Student: The target is a phage-related protein with this sequence: MDDDEDIIEIPLRPLVWMGDSLKNIRSFPEDVRASLGYSLQLVQAGETPMDAKLFKGVGSSVYEIVKRYDTDTYRAVYAVKIGEKIYVLHVFQKKSKQGIKTPQADVDLIKQRYKDAVAREKQQ

The starting design is a 75-residue minibinder: MKLVKRVPDYFDLDDGYVSVLLFNDGRLFVTVKTSDGIRIYQLKRKSLKEAIEIAYKVAKENNLELVGIIPVEVR

Modelled complex:
Amino acid sequence: MDDDEDIIEIPLRPLVWMGDSLKNIRSFPEDVRASLGYSLQLVQAGETPMDAKLFKGVGSSVYEIVKRYDTDTYRAVYAVKIGEKIYVLHVFQKKSKQGIKTPQADVDLIKQRYKDAVAREKQQ
Amino acid sequence: MKLVKRVPDYFDLDDGYVSVLLFNDGRLFVTVKTSDGIRIYQLKRKSLKEAIEIAYKVAKENNLELVGIIPVEVR
């Protein structure tokens, strides 16, 4: 991109994939994978996608991207502002018959990985 | 210029491309994916027509496909 003062490169924050989050997203249907990835790219650019919502009860600035595909939802929970990086804490599928509440096992995993992300940033 | 039906695959499964991003708040961006990664540029004080012209020039200069205009929803 040329020397136009009206053209400004936007820095992208790195993604840090906690635990099996990257493996999980790679296992999703292609359309879901692409859609989640695009939303995460917006997060890296400093934006909050319209389909992201605050994920309460874990820590500050934790969000969940929710994508519907077929009869299920696919979710990516991420933390911003722990440092300069975006921590993808957990990626999982939620089947329609499980109701709207995030299963406790997934919540517990997200909480642990949030603590791990905070500890990791303090060690740099 | 036509609207893109296919969402680019973030996970490095697609060839290089150029796209125009039209945000719901009116902001305009150009995304450039090459073998070196993805770069995003905000276009200030430019019309959609100008953004398309810039994206086309970048695509031509880099031998990339201009995949079109992607509407983007952000908060």

How does it sit on the target?

Tutor: Its third strand pairs with the target strand around I8. Binder loop residues Y10 and F11 lie against the helix carrying target G37, and the binder's tail follows the target loop around M50. All structures and outcomes here come from computation, with nothing measured in an assay.

Student: Binder Y10 touches target L15 and G37 and hydrogen-bonds to Q44, while I70, on strand four, grazes target Y38. Is this binder improved by Y10F/I70K?

Tutor: It appears so in the prediction, and this variant becomes the current lead. F10 trades the hydrogen bond for packing against target Q41, and K70 rests on target Y38. The phenyl ring may suit this largely nonpolar spot, and lysine's long chain can lie along a ring, but neither edit can be credited alone.

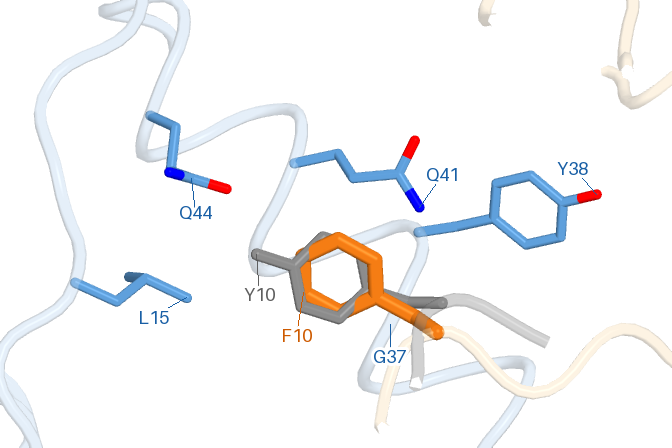
Y10F near target L15, G37, Q41 and Q44, with the old side chain gray, the new one orange and target residues blue. Here and below, any dashes link polar atoms that lie close in one sampled model; the text follows the consensus of the predictions, so the two can differ.

Student: Binder F11 nestles among target W17, I25, L36 and L40, and E73, in the tail, pairs backbones with target M50. Does F11E/E73H outperform the current lead?

Tutor: No, it is predicted to underperform. H73 keeps the same contacts, whereas E11 exchanges the hydrophobic pocket for a salt bridge to target R33, probably a poor trade.

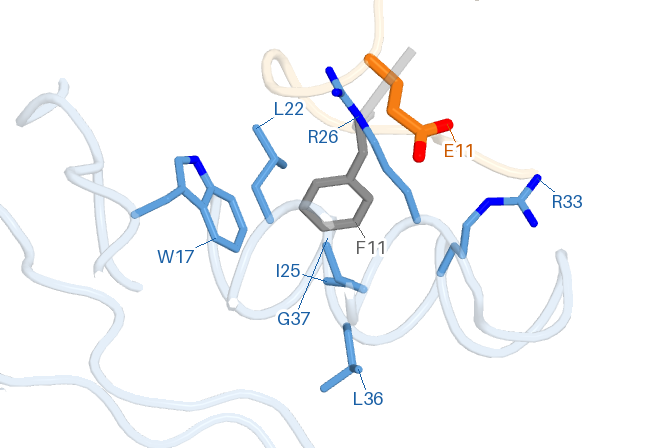
F11E among target W17, I25, R33 and L36.

Student: Binder loop residue P8 rests on target A34 and Y38, and I38, on strand three, meets target Q41. Does P8Y/I38V enhance binding?

Tutor: No, it greatly reduces predicted binding. Y8 finds no stable partner, and the shorter V38 only brushes target L12 and Q41. Losing proline's rigidity may also loosen the loop.

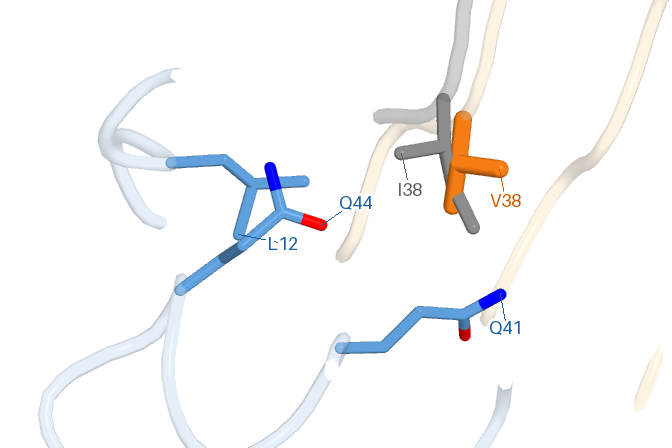
I38V beside target L12, Q41 and Q44.

Student: Binder F10 contacts target L15, G37 and Q41, and L43, on strand three, contacts target I7. Is F10R/L43E harmful or helpful to the complex?

Tutor: Very harmful, as modelled. The binder cannot be placed reliably, so its new contacts are unknown. Putting charges at two hydrophobic contacts is a plausible cause.

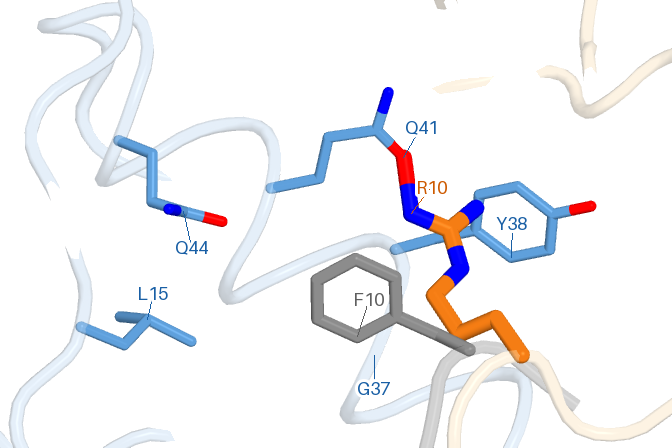
F10R with target L15, G37 and Q41.

Student: On binder strand two, R27 forms a salt bridge with target E47, and F29 leans on target I10. Is the R27K/F29E version a better binder than the current lead?

Tutor: No, it is expected to be far poorer, with no dependable binding arrangement. Lysine keeps the charge but has less reach, and glutamate likely makes a poor neighbour for isoleucine.

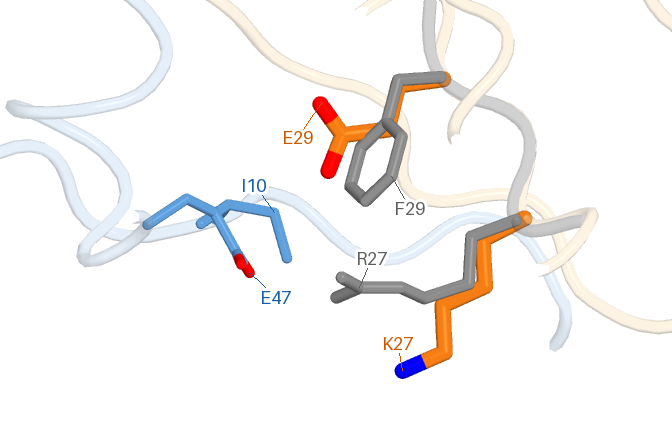
R27K/F29E laid onto the current lead's pose, near target I10 and E47.

Student: In the binder's tail, E73 holds target M50, and V74 sits against target L42 and E47. Is the binder improved by E73L/V74M?

Tutor: It appears not; computed binding worsens sharply. L73 preserves the backbone hydrogen bond, but M74 only skims target E47, T48 and M50. Flexible methionine may fit less snugly than compact valine.

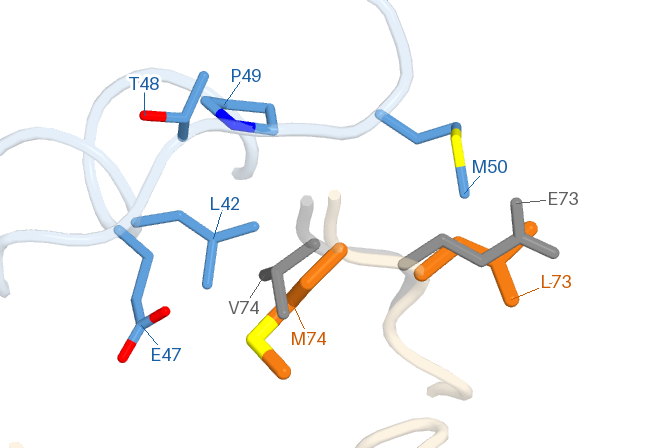
E73L/V74M beside target L42, E47 and M50.

Student: Binder R27 pairs with target E47, while loop residue K46 bridges to target D4 and touches I7. Does R27Y/K46L outperform the current lead?

Tutor: No, it underperforms badly in the prediction, and its placement is uncertain. Both edits remove positive charges facing acidic target residues, which could explain the drop.

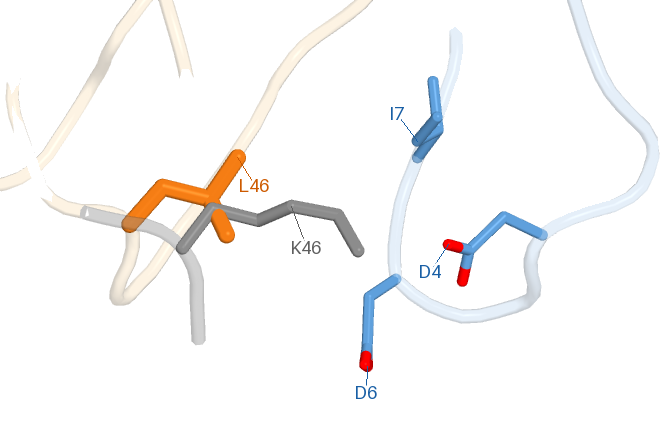
K46L laid onto the current lead's pose, near target D4, D6 and I7.

Student: Binder L21, on strand one, touches target Y38, and Y41, on strand three, covers target M1, I7, I8 and E9. Does L21R/Y41I enhance binding?

Tutor: No, modelled binding falls steeply. R21 stays on target Y38 and adds a hydrogen bond to Q41, but I41 hardly reaches the target strand. Losing the broad aromatic face probably outweighs the new bond.

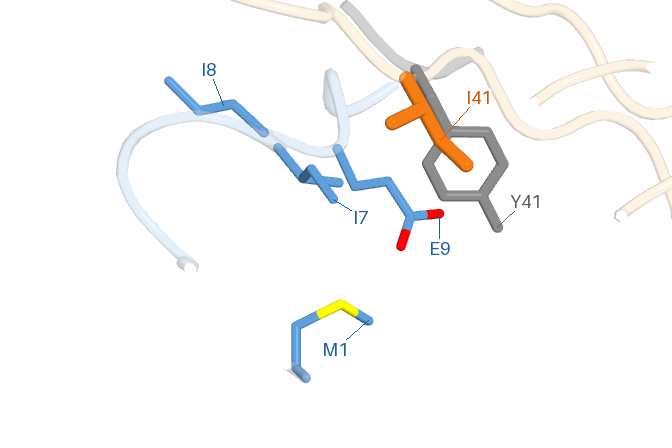
Y41I against target M1, I7, I8 and E9.

Student: Binder loop residue K44 makes a backbone hydrogen bond with target D6, and V74 meets target L42 and E47. Is K44Y/V74E harmful or helpful?

Tutor: It is predicted to be very harmful. Y44 keeps that bond and adds contact with target I8, but E74 has no lasting contact. Repulsion from target E47 may push it away.

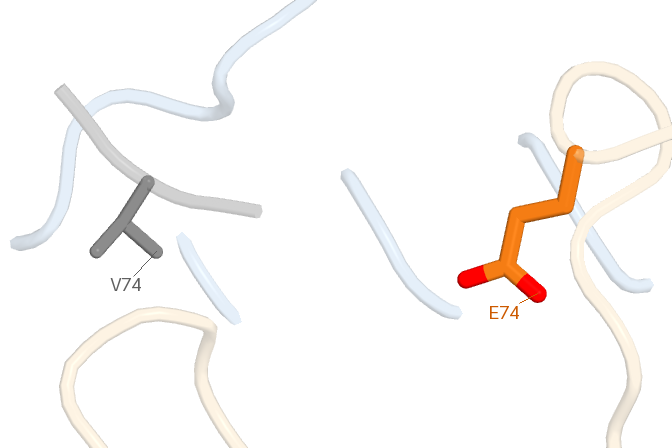
V74E with the current lead laid onto the variant's pose, and no target residue close enough to draw.

Student: Binder F10 lies on target L15, G37 and Q41, and R27 bridges to target E47. Is the F10M/R27L version the better binder?

Tutor: No, it is computed to be much poorer. M10 touches target Y38 in place of L15, and L27 loses hold of the target. The missing ring and the missing salt bridge could both contribute.

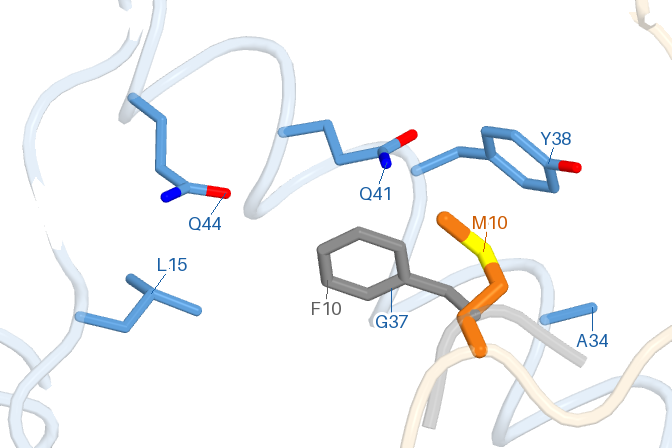
F10M near target L15, G37, Y38 and Q41.

Student: Binder P8 touches target A34 and Y38, and L43 touches target I7. Is the binder improved by P8Y/L43I?

Tutor: It appears not; predicted binding is far weaker. I43 still meets target I7, while Y8 again lacks a steady partner. Both variants containing P8Y fare badly, which suggests the proline matters, though neither isolates it.

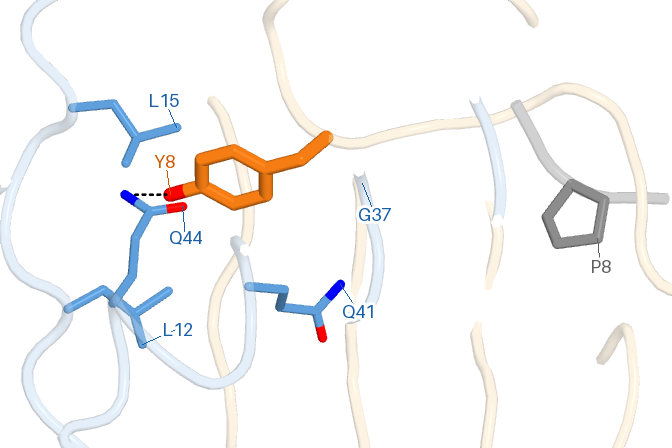
P8Y near target L12, L15 and Q41, with the current lead laid onto the variant's pose.

Student: Binder R39, on strand three, lightly touches target E9 and L12, and loop residue R45 forms a salt bridge with target D6. Does R39L/R45V outperform the current lead?

Tutor: No, it is expected to fall far short, and no trustworthy placement emerges. Removing two arginines probably weakens attraction to the target's acidic N-terminal stretch.

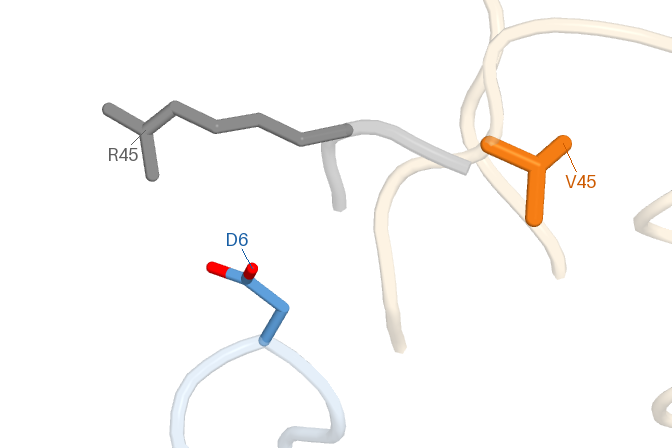
R45V laid onto the current lead's pose, beside target D6.

Student: On binder strand one, L21 meets target Y38, and F23 covers target L42 and E47. Does L21F/F23E enhance binding?

Tutor: No, it strongly reduces modelled binding. F21 still contacts target Y38, but E23 scarcely reaches target L42. Replacing a ring with an acid near target E47 likely costs packing and adds repulsion.

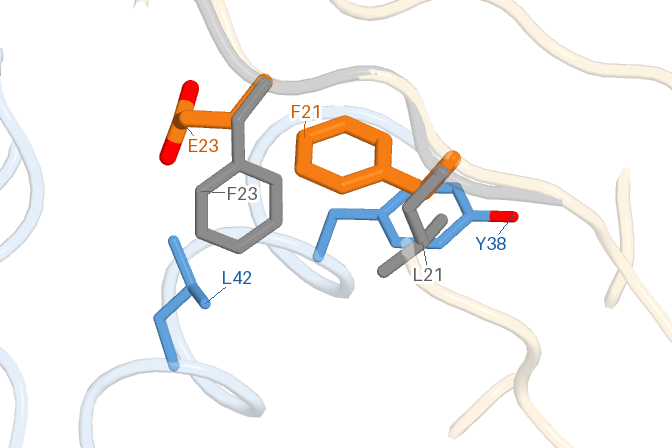
L21F/F23E near target Y38 and L42, with the current lead laid onto the variant's pose.

Student: Binder V74 touches target L42 and E47, and the terminal R75 hydrogen-bonds to the backbone of target T48, M50 and A52. Is V74L/R75Q harmful or helpful?

Tutor: Harmful, by the prediction. L74 loses target L42, and Q75 bonds to target P49 in place of T48. The tail stays attached, but perhaps fits less well.

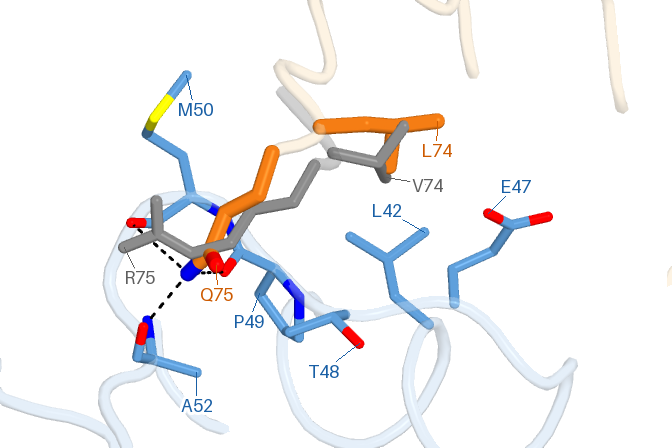
V74L/R75Q along target L42, E47, T48, P49 and M50.

Student: Binder R45 pairs with target D6, and K57, on the binder's helix, pairs with target D2. Is R45Q/K57E a better binder than the current lead?

Tutor: No, it is predicted to be poorer. Q45 still touches target D6, but E57 makes no steady contact, and both salt bridges disappear. This acidic region seems to prefer positive partners.

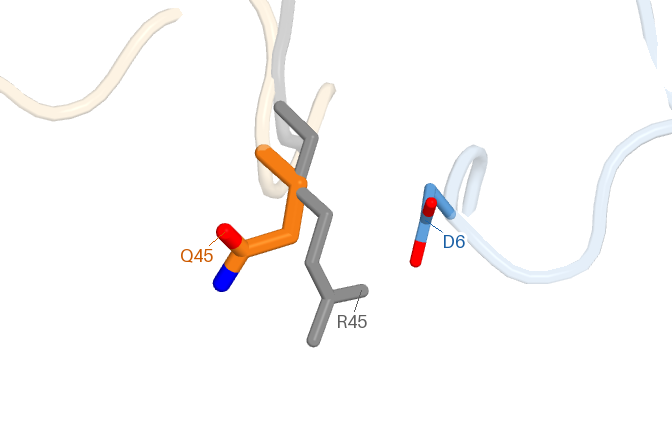
R45Q next to target D6.

Student: Binder L43 rests on target I7, and K57 bridges to target D2. Is the binder improved by L43R/K57R?

Tutor: It appears not; computed binding worsens. R43 still lies against target I7, though its charge may suit that spot less well. R57 loses the salt bridge despite staying positive, so geometry may matter too.

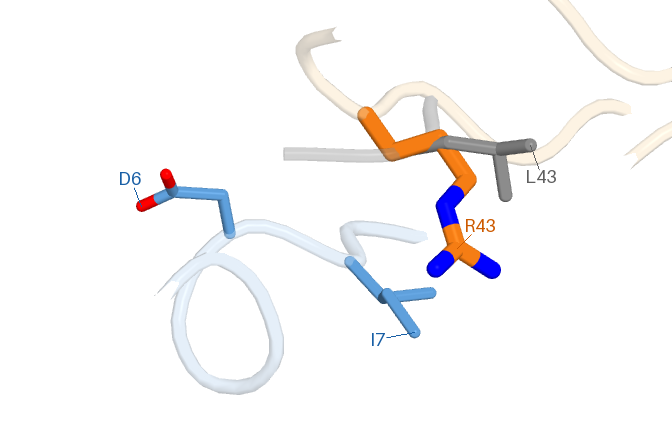
L43R beside target D6 and I7.

Student: Binder F11 fills the pocket around target W17 and I25, and F23 lies on target L42 and E47. Does F11D/F23Y outperform the current lead?

Tutor: No, it underperforms by a wide predicted margin. Y23 keeps both contacts, while D11 leaves the pocket for a salt bridge with target R26. As with F11E, binder F10 picks up target W17 and I25, apparently without making up the loss.

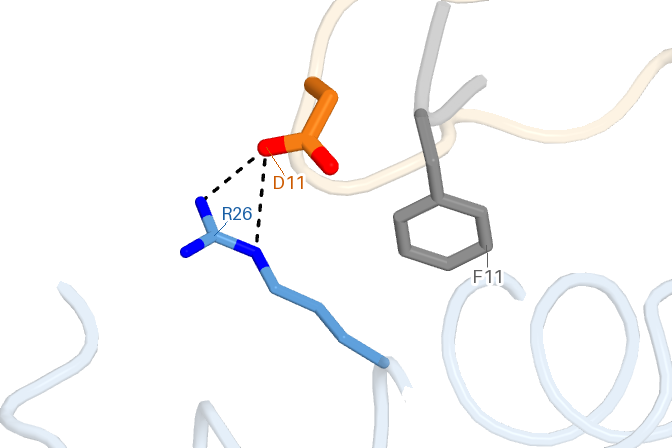
F11D near target R26, with the current lead laid onto the variant's pose.

Student: On binder strand three, I40 pairs backbones with target I10 and touches L12, while Q42 pairs with target I8 and touches I10. Does I40L/Q42E enhance binding?

Tutor: Yes, it enhances predicted binding and becomes the current lead. Both backbone pairings persist, and binder L40 now presses on target I10 as well as L12. Binder T31 gains a hydrogen bond to target Q41, and binder R39 a salt bridge to target E9. Leucine may seat the strand better, but its effect cannot be separated from that of E42.

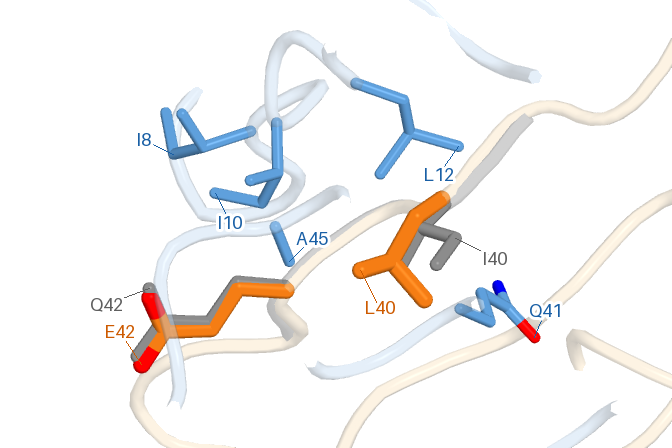
I40L/Q42E alongside target I8, I10, L12 and Q41.

Student: Which design is best overall?

Tutor: The one carrying Y10F/I40L/Q42E/I70K, which has a confidently modelled interface and is predicted to bind better than the start. Its sequence is: MKLVKRVPDFFDLDDGYVSVLLFNDGRLFVTVKTSDGIRLYELKRKSLKEAIEIAYKVAKENNLELVGIKPVEVR

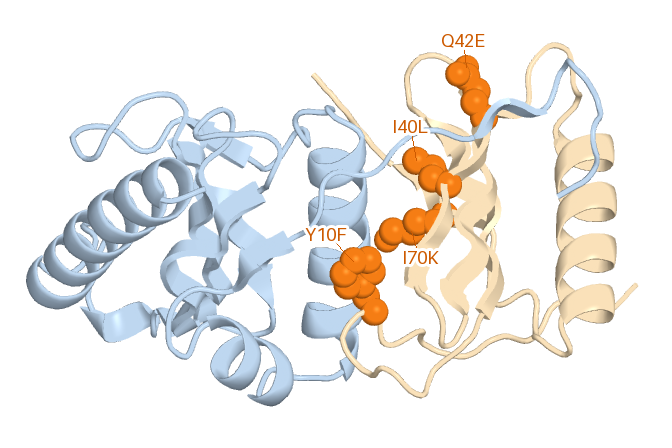
The whole final complex, with the target pale blue, the binder pale orange and the side chains changed by Y10F/I40L/Q42E/I70K as orange spheres.

Student: What does this target want from a binder?

Tutor: The edits come in pairs, so preferences at single positions are inferences. In the binder's early loop, the predictions favor proline at 8 and phenylalanines at 10 and 11, the latter filling the pocket around target W17 and I25. Along strand three, they favor backbone pairing supported by leucines at 40 and 43 and a broad ring at 41. They also favor aromatic residues at binder positions 23 and 29, a compact valine at 74, and R75 gripping the target's backbone. Around these, binder R27, R39, R45 and K46 offer positive charge to target E47, E9, D6 and D4.

The predictions disfavor removing those charges, enlarging binder residues 8 or 74, and putting charged side chains into hydrophobic contacts, even where a new salt bridge forms.